# Designing a minibinder for a Gudongella flavodoxin family protein

Target, a flavodoxin family protein from Gudongella: MKIGIVVHSFSGNTMSVAERLAQSLSEKGYEADILRLQVTGGENRNQRDIGKIALQLIPDMKGFDNLIVAGPVRGFQASPVIRKFFDEVNDIEGKNVAMFVTHAFPYSFFGGKSAIGQMERMCREKGAKVGFTGIIDWGSGKREKQIETLVKNITDLM

Starting binder: MSEEDEKRFAKLVANVALRAIKEAKEEGKSDKETIKIAKDVIKTMIKRKGKDIDVKKPYFSLD

This is the structural model for those sequences.
Amino acid sequence: MKIGIVVHSFSGNTMSVAERLAQSLSEKGYEADILRLQVTGGENRNQRDIGKIALQLIPDMKGFDNLIVAGPVRGFQASPVIRKFFDEVNDIEGKNVAMFVTHAFPYSFFGGKSAIGQMERMCREKGAKVGFTGIIDWGSGKREKQIETLVKNITDLM
Amino acid sequence: MSEEDEKRFAKLVANVALRAIKEAKEEGKSDKETIKIAKDVIKTMIKRKGKDIDVKKPYFSLD
């Protein structure tokens, strides 16, 4: 079984969780690849129009049975880079997808829930199965426990 | 920040705080819990002013 971890990370927070997840999966004997999304011409933190975002490369999903998709919350939405990925990807029908977001607010219901819900809808519209959603409240004192729980839950799902 | 940028930030904070109050109540939070949540949201925005929030092109569009 091959697992692709599609990540958008501007500040490194989401990437650090993805790296812990890849390590946990490797310890269980899974082959897990981190597939970092990058924007042609560089990142613009204030860009919200996905029509003006160009991804450098959309990874070929044919080699992965299971996907993990992760990004930061921007406003009350999923990352525009993650939204662009779902807009352009065409080869995830029938795949099992787990997903998580990171966000600055200390309450999951406030910003995190709407962002993860948006990702889930876009993923299902592409014909994939969503088996897990998670929210990391980066500004919370509970952050480390949330990461530990998320990594365990996604690893056990595989 | 210009005086106009300060006004934009204040309006953004007010709108986000109102949204936090509404969503906390929808989550079934008590009045006391709702006040704490609104305070924490406002504090988060103030700490991030000029760092993660661009008041001229707000990432937290309220439209």

All structures and outcomes here are computed predictions, not laboratory measurements.

## Trial 1

Problem: Do valine 16 to phenylalanine and aspartate 52 to serine make the starting binder, our baseline, bind more weakly?

Solution: No, predicted binding is about equivalent, and the baseline stays. In helix 1, Val16 touches the target's Phe110, while the larger Phe16 also reaches Phe76 and Phe105. However, binder Phe60 loses contact with target Gly75 and Phe76, and the uncharged Ser52 gives up a salt bridge to target Arg45. Gains and losses may cancel.

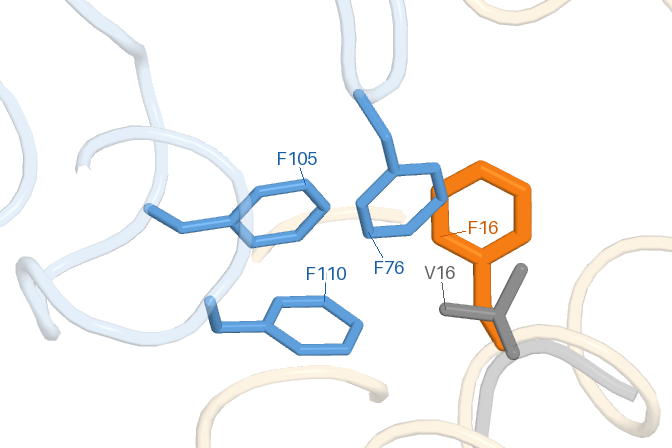
Valine 16 to phenylalanine beside target Phe76, Phe105 and Phe110, with the old side chain gray, the new one orange and target residues blue. These views use one predicted model apiece and draw its polar contacts as dashes; some don't hold up in repeat predictions, and the text doesn't count them.

## Trial 2

Problem: Would arginine 19 to methionine and lysine 57 to arginine change how the binder holds the target?

Solution: Yes, predicted binding is much weaker, with no reliable bound structure. Arg19 in helix 1 lies against the target's Phe76 and Phe110, whereas Lys57 in the tail loop only grazes target Asn46. Losing arginine's flat, charged group beside aromatic rings is a plausible cause, though either substitution could be responsible.

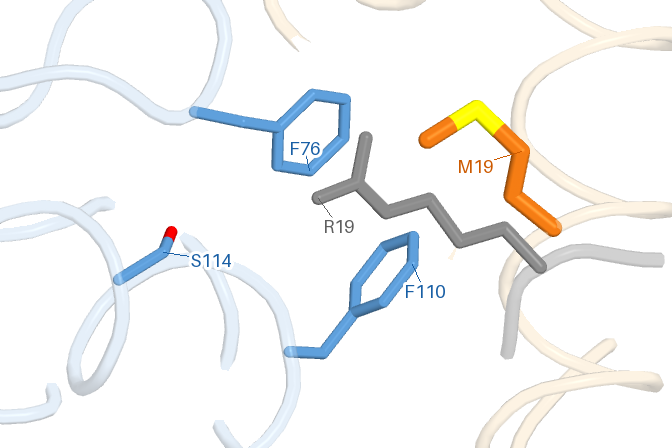
Arginine 19 to methionine, with target Phe76, Phe110 and Ser114.

## Trial 3

Problem: Should glutamate 27 to aspartate with proline 58 to valine be avoided?

Solution: Yes, predicted binding drops, and the binder's placement becomes uncertain. Glu27 rests on the target's Phe109 and forms a salt bridge with its Lys113, which the shorter aspartate may struggle to reach. Pro58 has no steady target contact, but replacing it could loosen the loop.

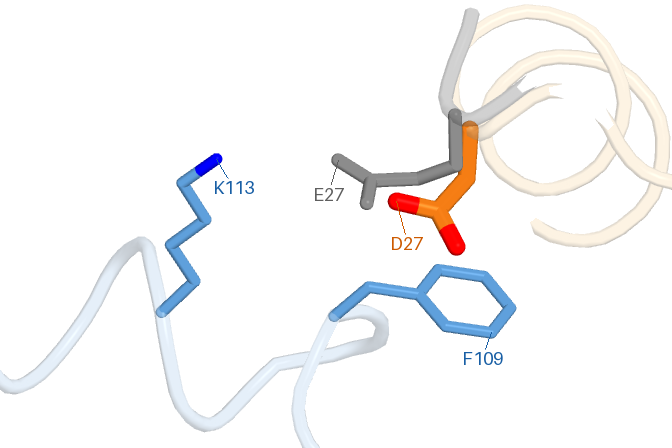
Glutamate 27 to aspartate, with target Phe109 and Lys113.

## Trial 4

Problem: Do glutamate 23 to tyrosine and aspartate 40 to proline weaken the interaction?

Solution: Yes, the modelled interaction weakens, and no dependable complex emerges. Glu23 lies on the target's Phe109 and Phe110, where tyrosine may be too bulky. Asp40 hydrogen-bonds to target Tyr107, and proline would remove that side-chain bond and probably distort helix 2.

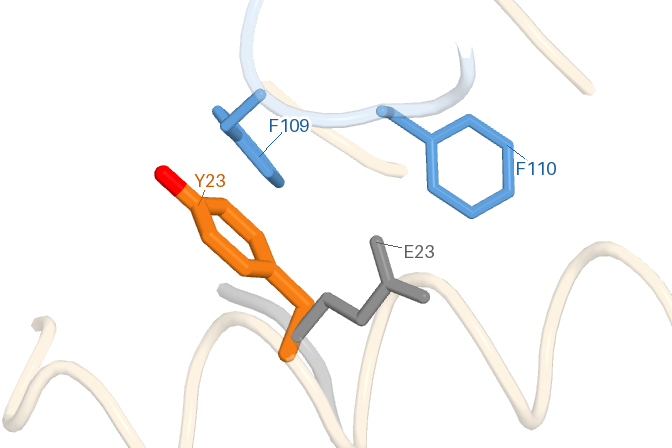
Glutamate 23 to tyrosine, overlaid on the baseline's pose, with target Phe109 and Phe110.

## Trial 5

Problem: Is the binder weaker with arginine 19 to valine and glutamate 27 to lysine?

Solution: Yes, it is predicted to be far weaker and cannot be placed reliably. Valine probably lacks the reach of Arg19 across the target's Phe76 and Phe110. Lysine at 27 would replace attraction to target Lys113 with repulsion.

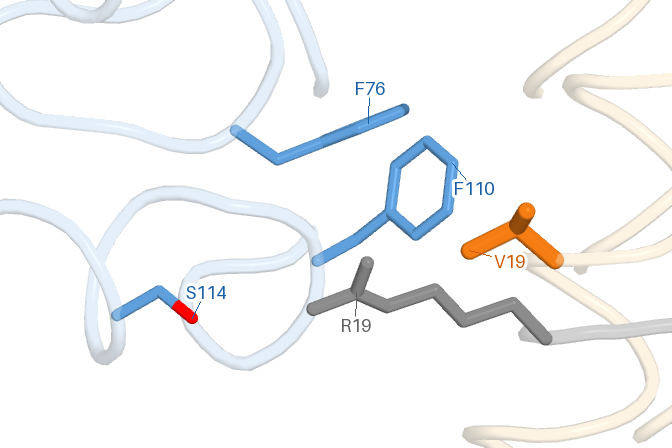
Arginine 19 to valine, with target Phe76, Phe110 and Ser114.

## Trial 6

Problem: Would lysine 57 to glutamine and phenylalanine 60 to proline leave the binder binding any differently?

Solution: Yes, it is expected to bind more strongly, and this becomes the baseline. Where Lys57 only grazed the target's Asn46, Gln57 rests against it and hydrogen-bonds to target Arg48. Phe60's contacts with target Gly75, Phe76 and Phe105 give way to a backbone hydrogen bond between Pro60 and Gly75.

Nearby, binder Tyr59, Ser61 and Asp63 gain contacts with target Phe76, Arg45 and Ser11, respectively, while the binder's own Arg48 eases off target Ala104. Proline's rigidity may help seat the tail, but neither substitution is tested alone.

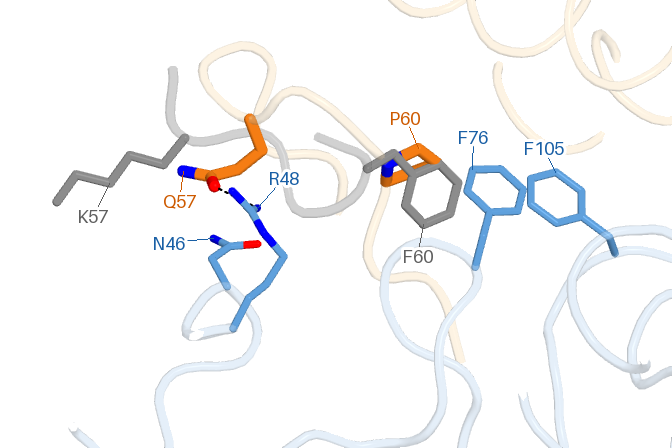
Phenylalanine 60 to proline and lysine 57 to glutamine, with the old binder overlaid on the new pose, beside target Asn46, Arg48, Phe76 and Phe105.

## Trial 7

Problem: Is glutamate 27 to aspartate with tyrosine 59 to glutamine a pairing to avoid?

Solution: Yes, computed binding falls sharply, leaving no trustworthy bound structure. Shortening Glu27 again puts its bridge to the target's Lys113 at risk. Glutamine also removes the ring that Tyr59 sets against target Phe76, so both ends of the interface may suffer.

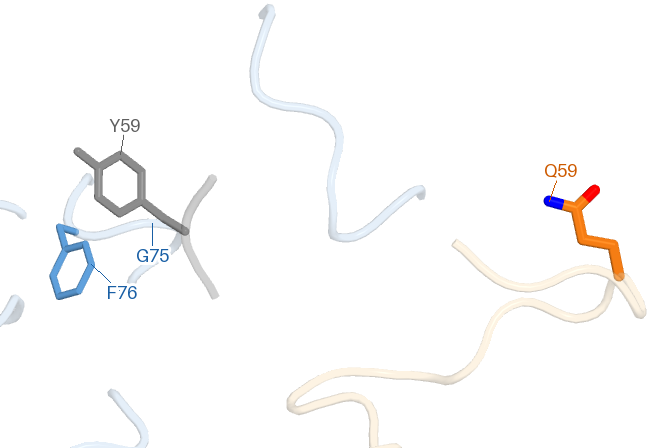
Tyrosine 59 to glutamine, overlaid on the baseline's pose, with target Gly75 and Phe76.

## Trial 8

Problem: Do alanine 20 to tryptophan and glutamine 57 to serine loosen the interaction?

Solution: Yes, the predicted interaction is much weaker. Ala20 touches only the target's Phe110, while Trp20 also meets Phe105, Tyr107 and Phe109. Yet binder Val16, Arg19 and Glu23 each lose an aromatic contact, suggesting that the bulky ring props helix 1 away. Ser57 hydrogen-bonds to target Asn46 instead of Arg48.

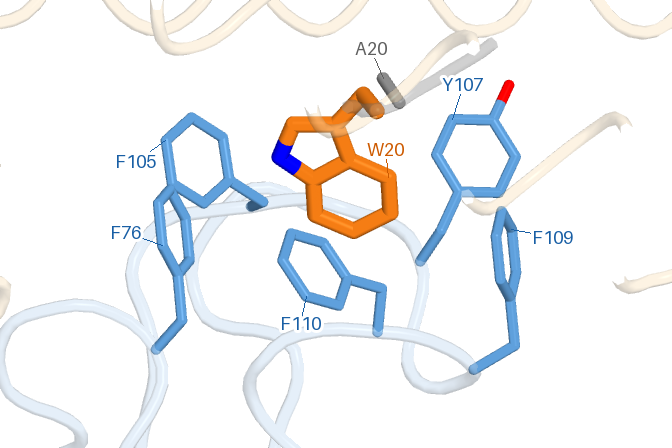
Alanine 20 to tryptophan, with target Phe76, Phe105, Tyr107, Phe109 and Phe110.

## Trial 9

Problem: Do aspartate 40 to leucine and aspartate 63 to glutamine make a weaker binder?

Solution: Yes, a far weaker one by prediction, with uncertain placement. Leucine's side chain cannot reproduce Asp40's hydrogen bond to the target's Tyr107. At the tail's tip, Asp63 hydrogen-bonds to target Ser11 and Asn13 and forms a salt bridge with Arg74, a network that neutral glutamine may disrupt.

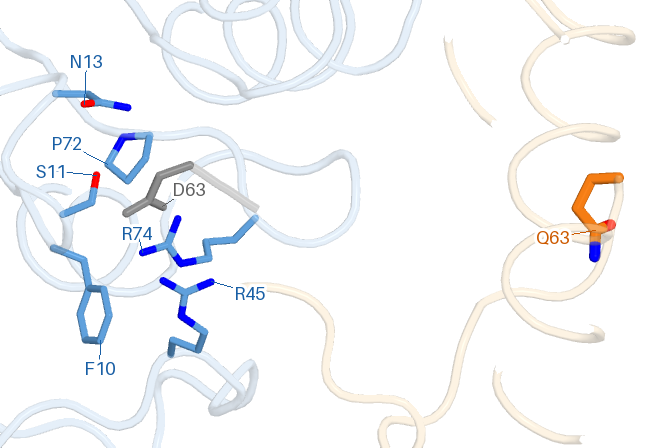
Aspartate 63 to glutamine, overlaid on the baseline's pose, with target Phe10, Ser11, Asn13, Arg45, Pro72 and Arg74.

## Trial 10

Problem: Would lysine 36 to isoleucine and threonine 44 to tyrosine alter binding?

Solution: Yes, modelled binding is much weaker, and no convincing complex forms. Both positions are in helix 2. Lys36 only brushes the target's Tyr107, but Thr44 nestles against its Ala104 and Phe105, where a tyrosine ring may not fit.

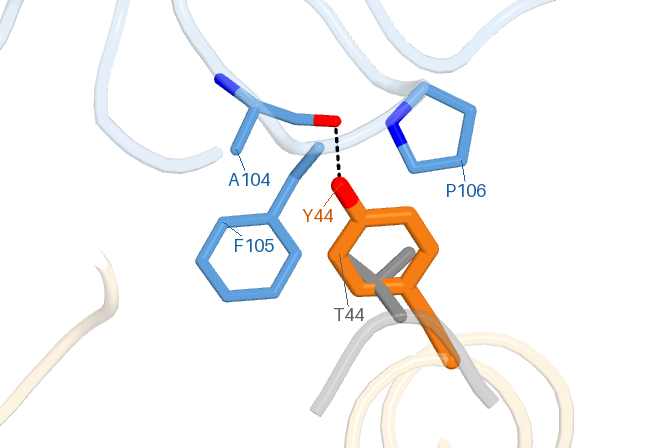
Threonine 44 to tyrosine, with target Ala104, Phe105 and Pro106.

## Trial 11

Problem: Should isoleucine 37 to alanine with serine 61 to alanine be avoided?

Solution: Yes, predicted binding declines. Ile37 spans the target's Tyr107 and Phe109, but alanine reaches only Tyr107, and binder Thr44 loses target Ala104. Ala61 keeps a backbone hydrogen bond to target Arg45 but lacks serine's side-chain bond. Both thinner hydrophobic contact and the missing hydroxyl may contribute.

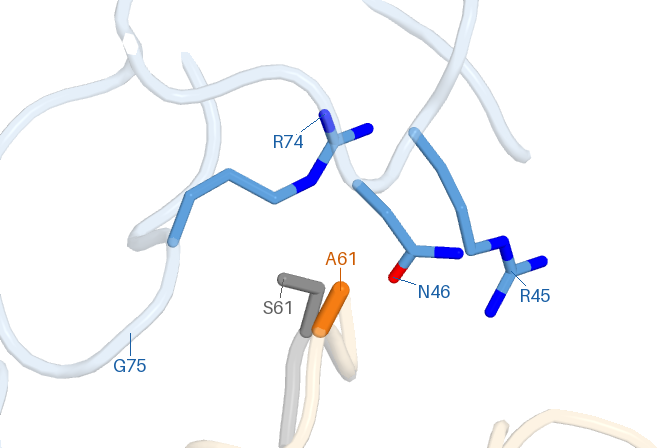
Serine 61 to alanine, with target Arg45, Asn46, Arg74 and Gly75.

## Trial 12

Problem: Do isoleucine 37 to valine and proline 58 to aspartate weaken the interaction?

Solution: Yes, the computed interaction weakens. Val37 keeps both of isoleucine's aromatic partners, and Asp58 adds salt bridges to the target's Arg48 and Arg74 where proline had no steady contact. However, binder Asp54, Pro60 and Ser61 lose hydrogen bonds to target Asn46, Gly75 and Arg45, respectively. The new bridges may come at the expense of the tail's fit.

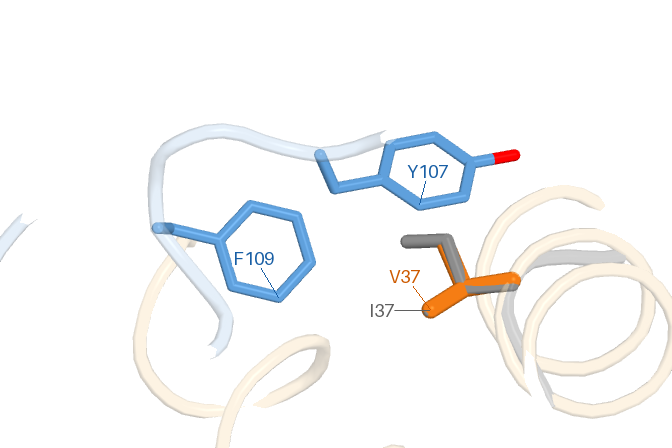
Isoleucine 37 to valine, with target Tyr107 and Phe109.

## Trial 13

Problem: Does the binder become weaker with glutamate 23 to arginine and lysine 29 to arginine?

Solution: Yes, it is predicted to be weaker. Arg23 retains contact with the target's Phe109 and Phe110 and adds a hydrogen bond to Phe109's backbone, while loop position 29 still only skims Phe109. Binder Ala24 loses Phe109, however, and Glu27 loses its bridge to target Lys113, perhaps because the added positive charge competes for the glutamate.

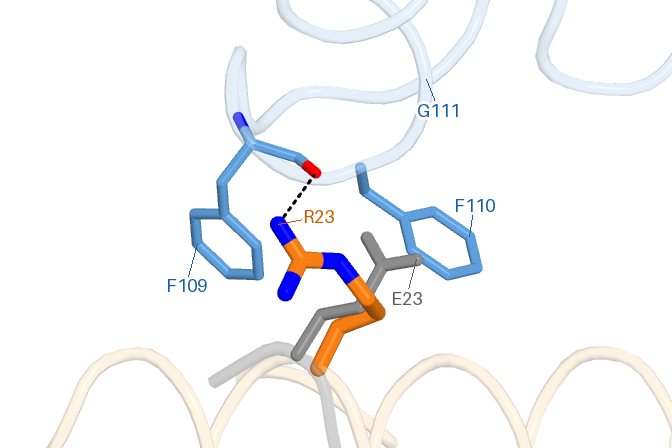
Glutamate 23 to arginine, with target Phe109, Phe110 and Gly111.

## Trial 14

Problem: Would glutamate 23 to tyrosine with aspartate 63 to glutamine bind any differently from the baseline?

Solution: Yes, far more weakly in the prediction, with no reliable placement. Tyr23 may crowd the target's Phe109 and Phe110, while Gln63 lacks the side-chain charge that pairs with target Arg74. Both substitutions have appeared in other losing pairs, but never alone.

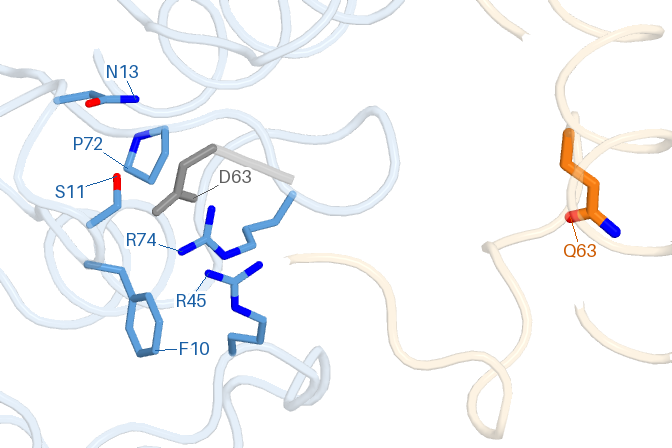
Aspartate 63 to glutamine, overlaid on the baseline's pose, with target Phe10, Ser11, Asn13, Arg45, Pro72 and Arg74.

## Trial 15

Problem: Should isoleucine 46 to glutamate with glutamine 57 to alanine be avoided?

Solution: Not necessarily; the predicted effect is neutral, and the baseline stays. Position 46 in helix 2 has no steady target contact either way. Ala57 still touches the target's Asn46 but drops the hydrogen bond to its Arg48, suggesting that this bond is dispensable.

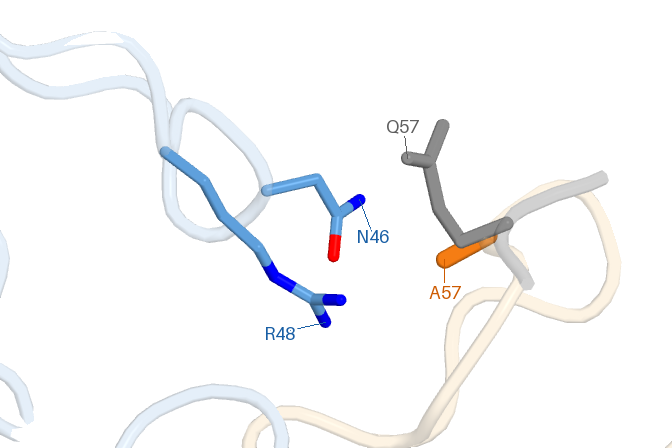
Glutamine 57 to alanine, with target Asn46 and Arg48.

## Trial 16

Problem: Do arginine 48 to histidine and leucine 62 to isoleucine weaken the interaction?

Solution: No, the predicted interaction tightens greatly, and both are kept. Binder position 48, in helix 2, only grazes the target's Ala104 before and after. Leu62 touches Ala104, whereas Ile62 also reaches target Phe105, and binder Tyr59 gains target Gly75. Isoleucine's branching may seat the tail better, but these modest changes do not fully explain so large a gain or show which substitution supplies it.

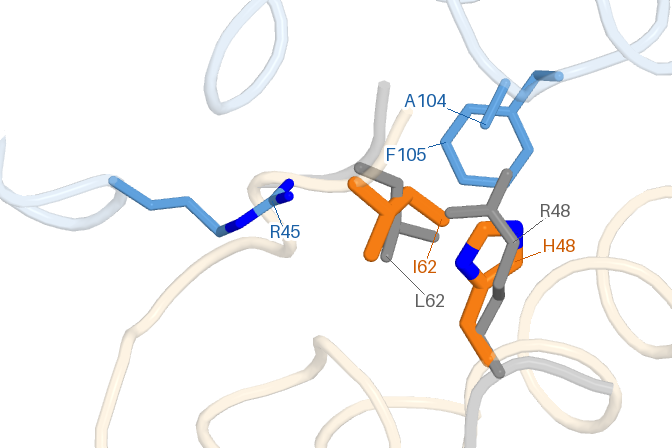
Leucine 62 to isoleucine and arginine 48 to histidine, with target Arg45, Ala104 and Phe105.

## What this target wants

The best design carries His48, Gln57, Pro60 and Ile62. It has a confidently modelled interface and is predicted to bind far better than the starting binder.

Final binder: MSEEDEKRFAKLVANVALRAIKEAKEEGKSDKETIKIAKDVIKTMIKHKGKDIDVKQPYPSID

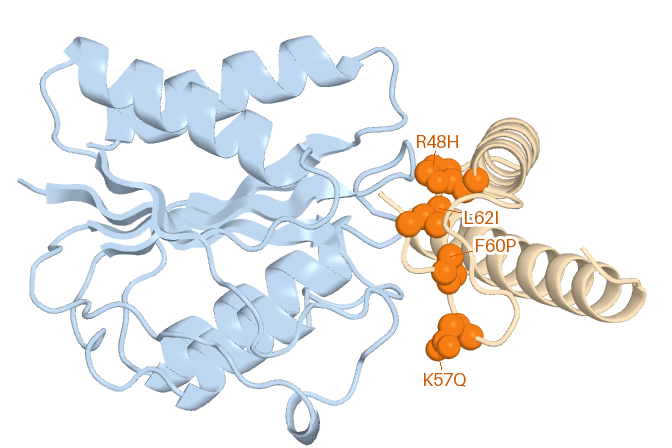
The final complex, with the target pale blue, the binder pale orange and side chains that differ from the start as orange spheres.

Since substitutions come in pairs, preferences at single positions are inferences. The predictions favor helices that fit closely over the target's Phe76, Phe105, Tyr107, Phe109 and Phe110. The binder supplies compact side chains at 20 and 44, hydrophobic ones at 16, 24, 37, 41 and 45, and the long Arg19 and Glu23. Its Glu27 pairs with target Lys113, and its Asp40 with target Tyr107.

In the binder's tail, the predictions favor aromatic Tyr59 by target Phe76, Pro60 against Gly75, Ser61 by Arg45, branched Ile62 on Ala104 and Phe105, and acidic Asp63 near Ser11, Asn13 and Arg74. Binder positions 46 and 57 appear more forgiving.

The predictions argue against large rings at binder positions 20, 23 and 44, trimming Ile37, replacing Pro58, and disturbing the charged residues at 19, 23, 27, 40 and 63. New contacts appear to bring little benefit when they displace existing ones.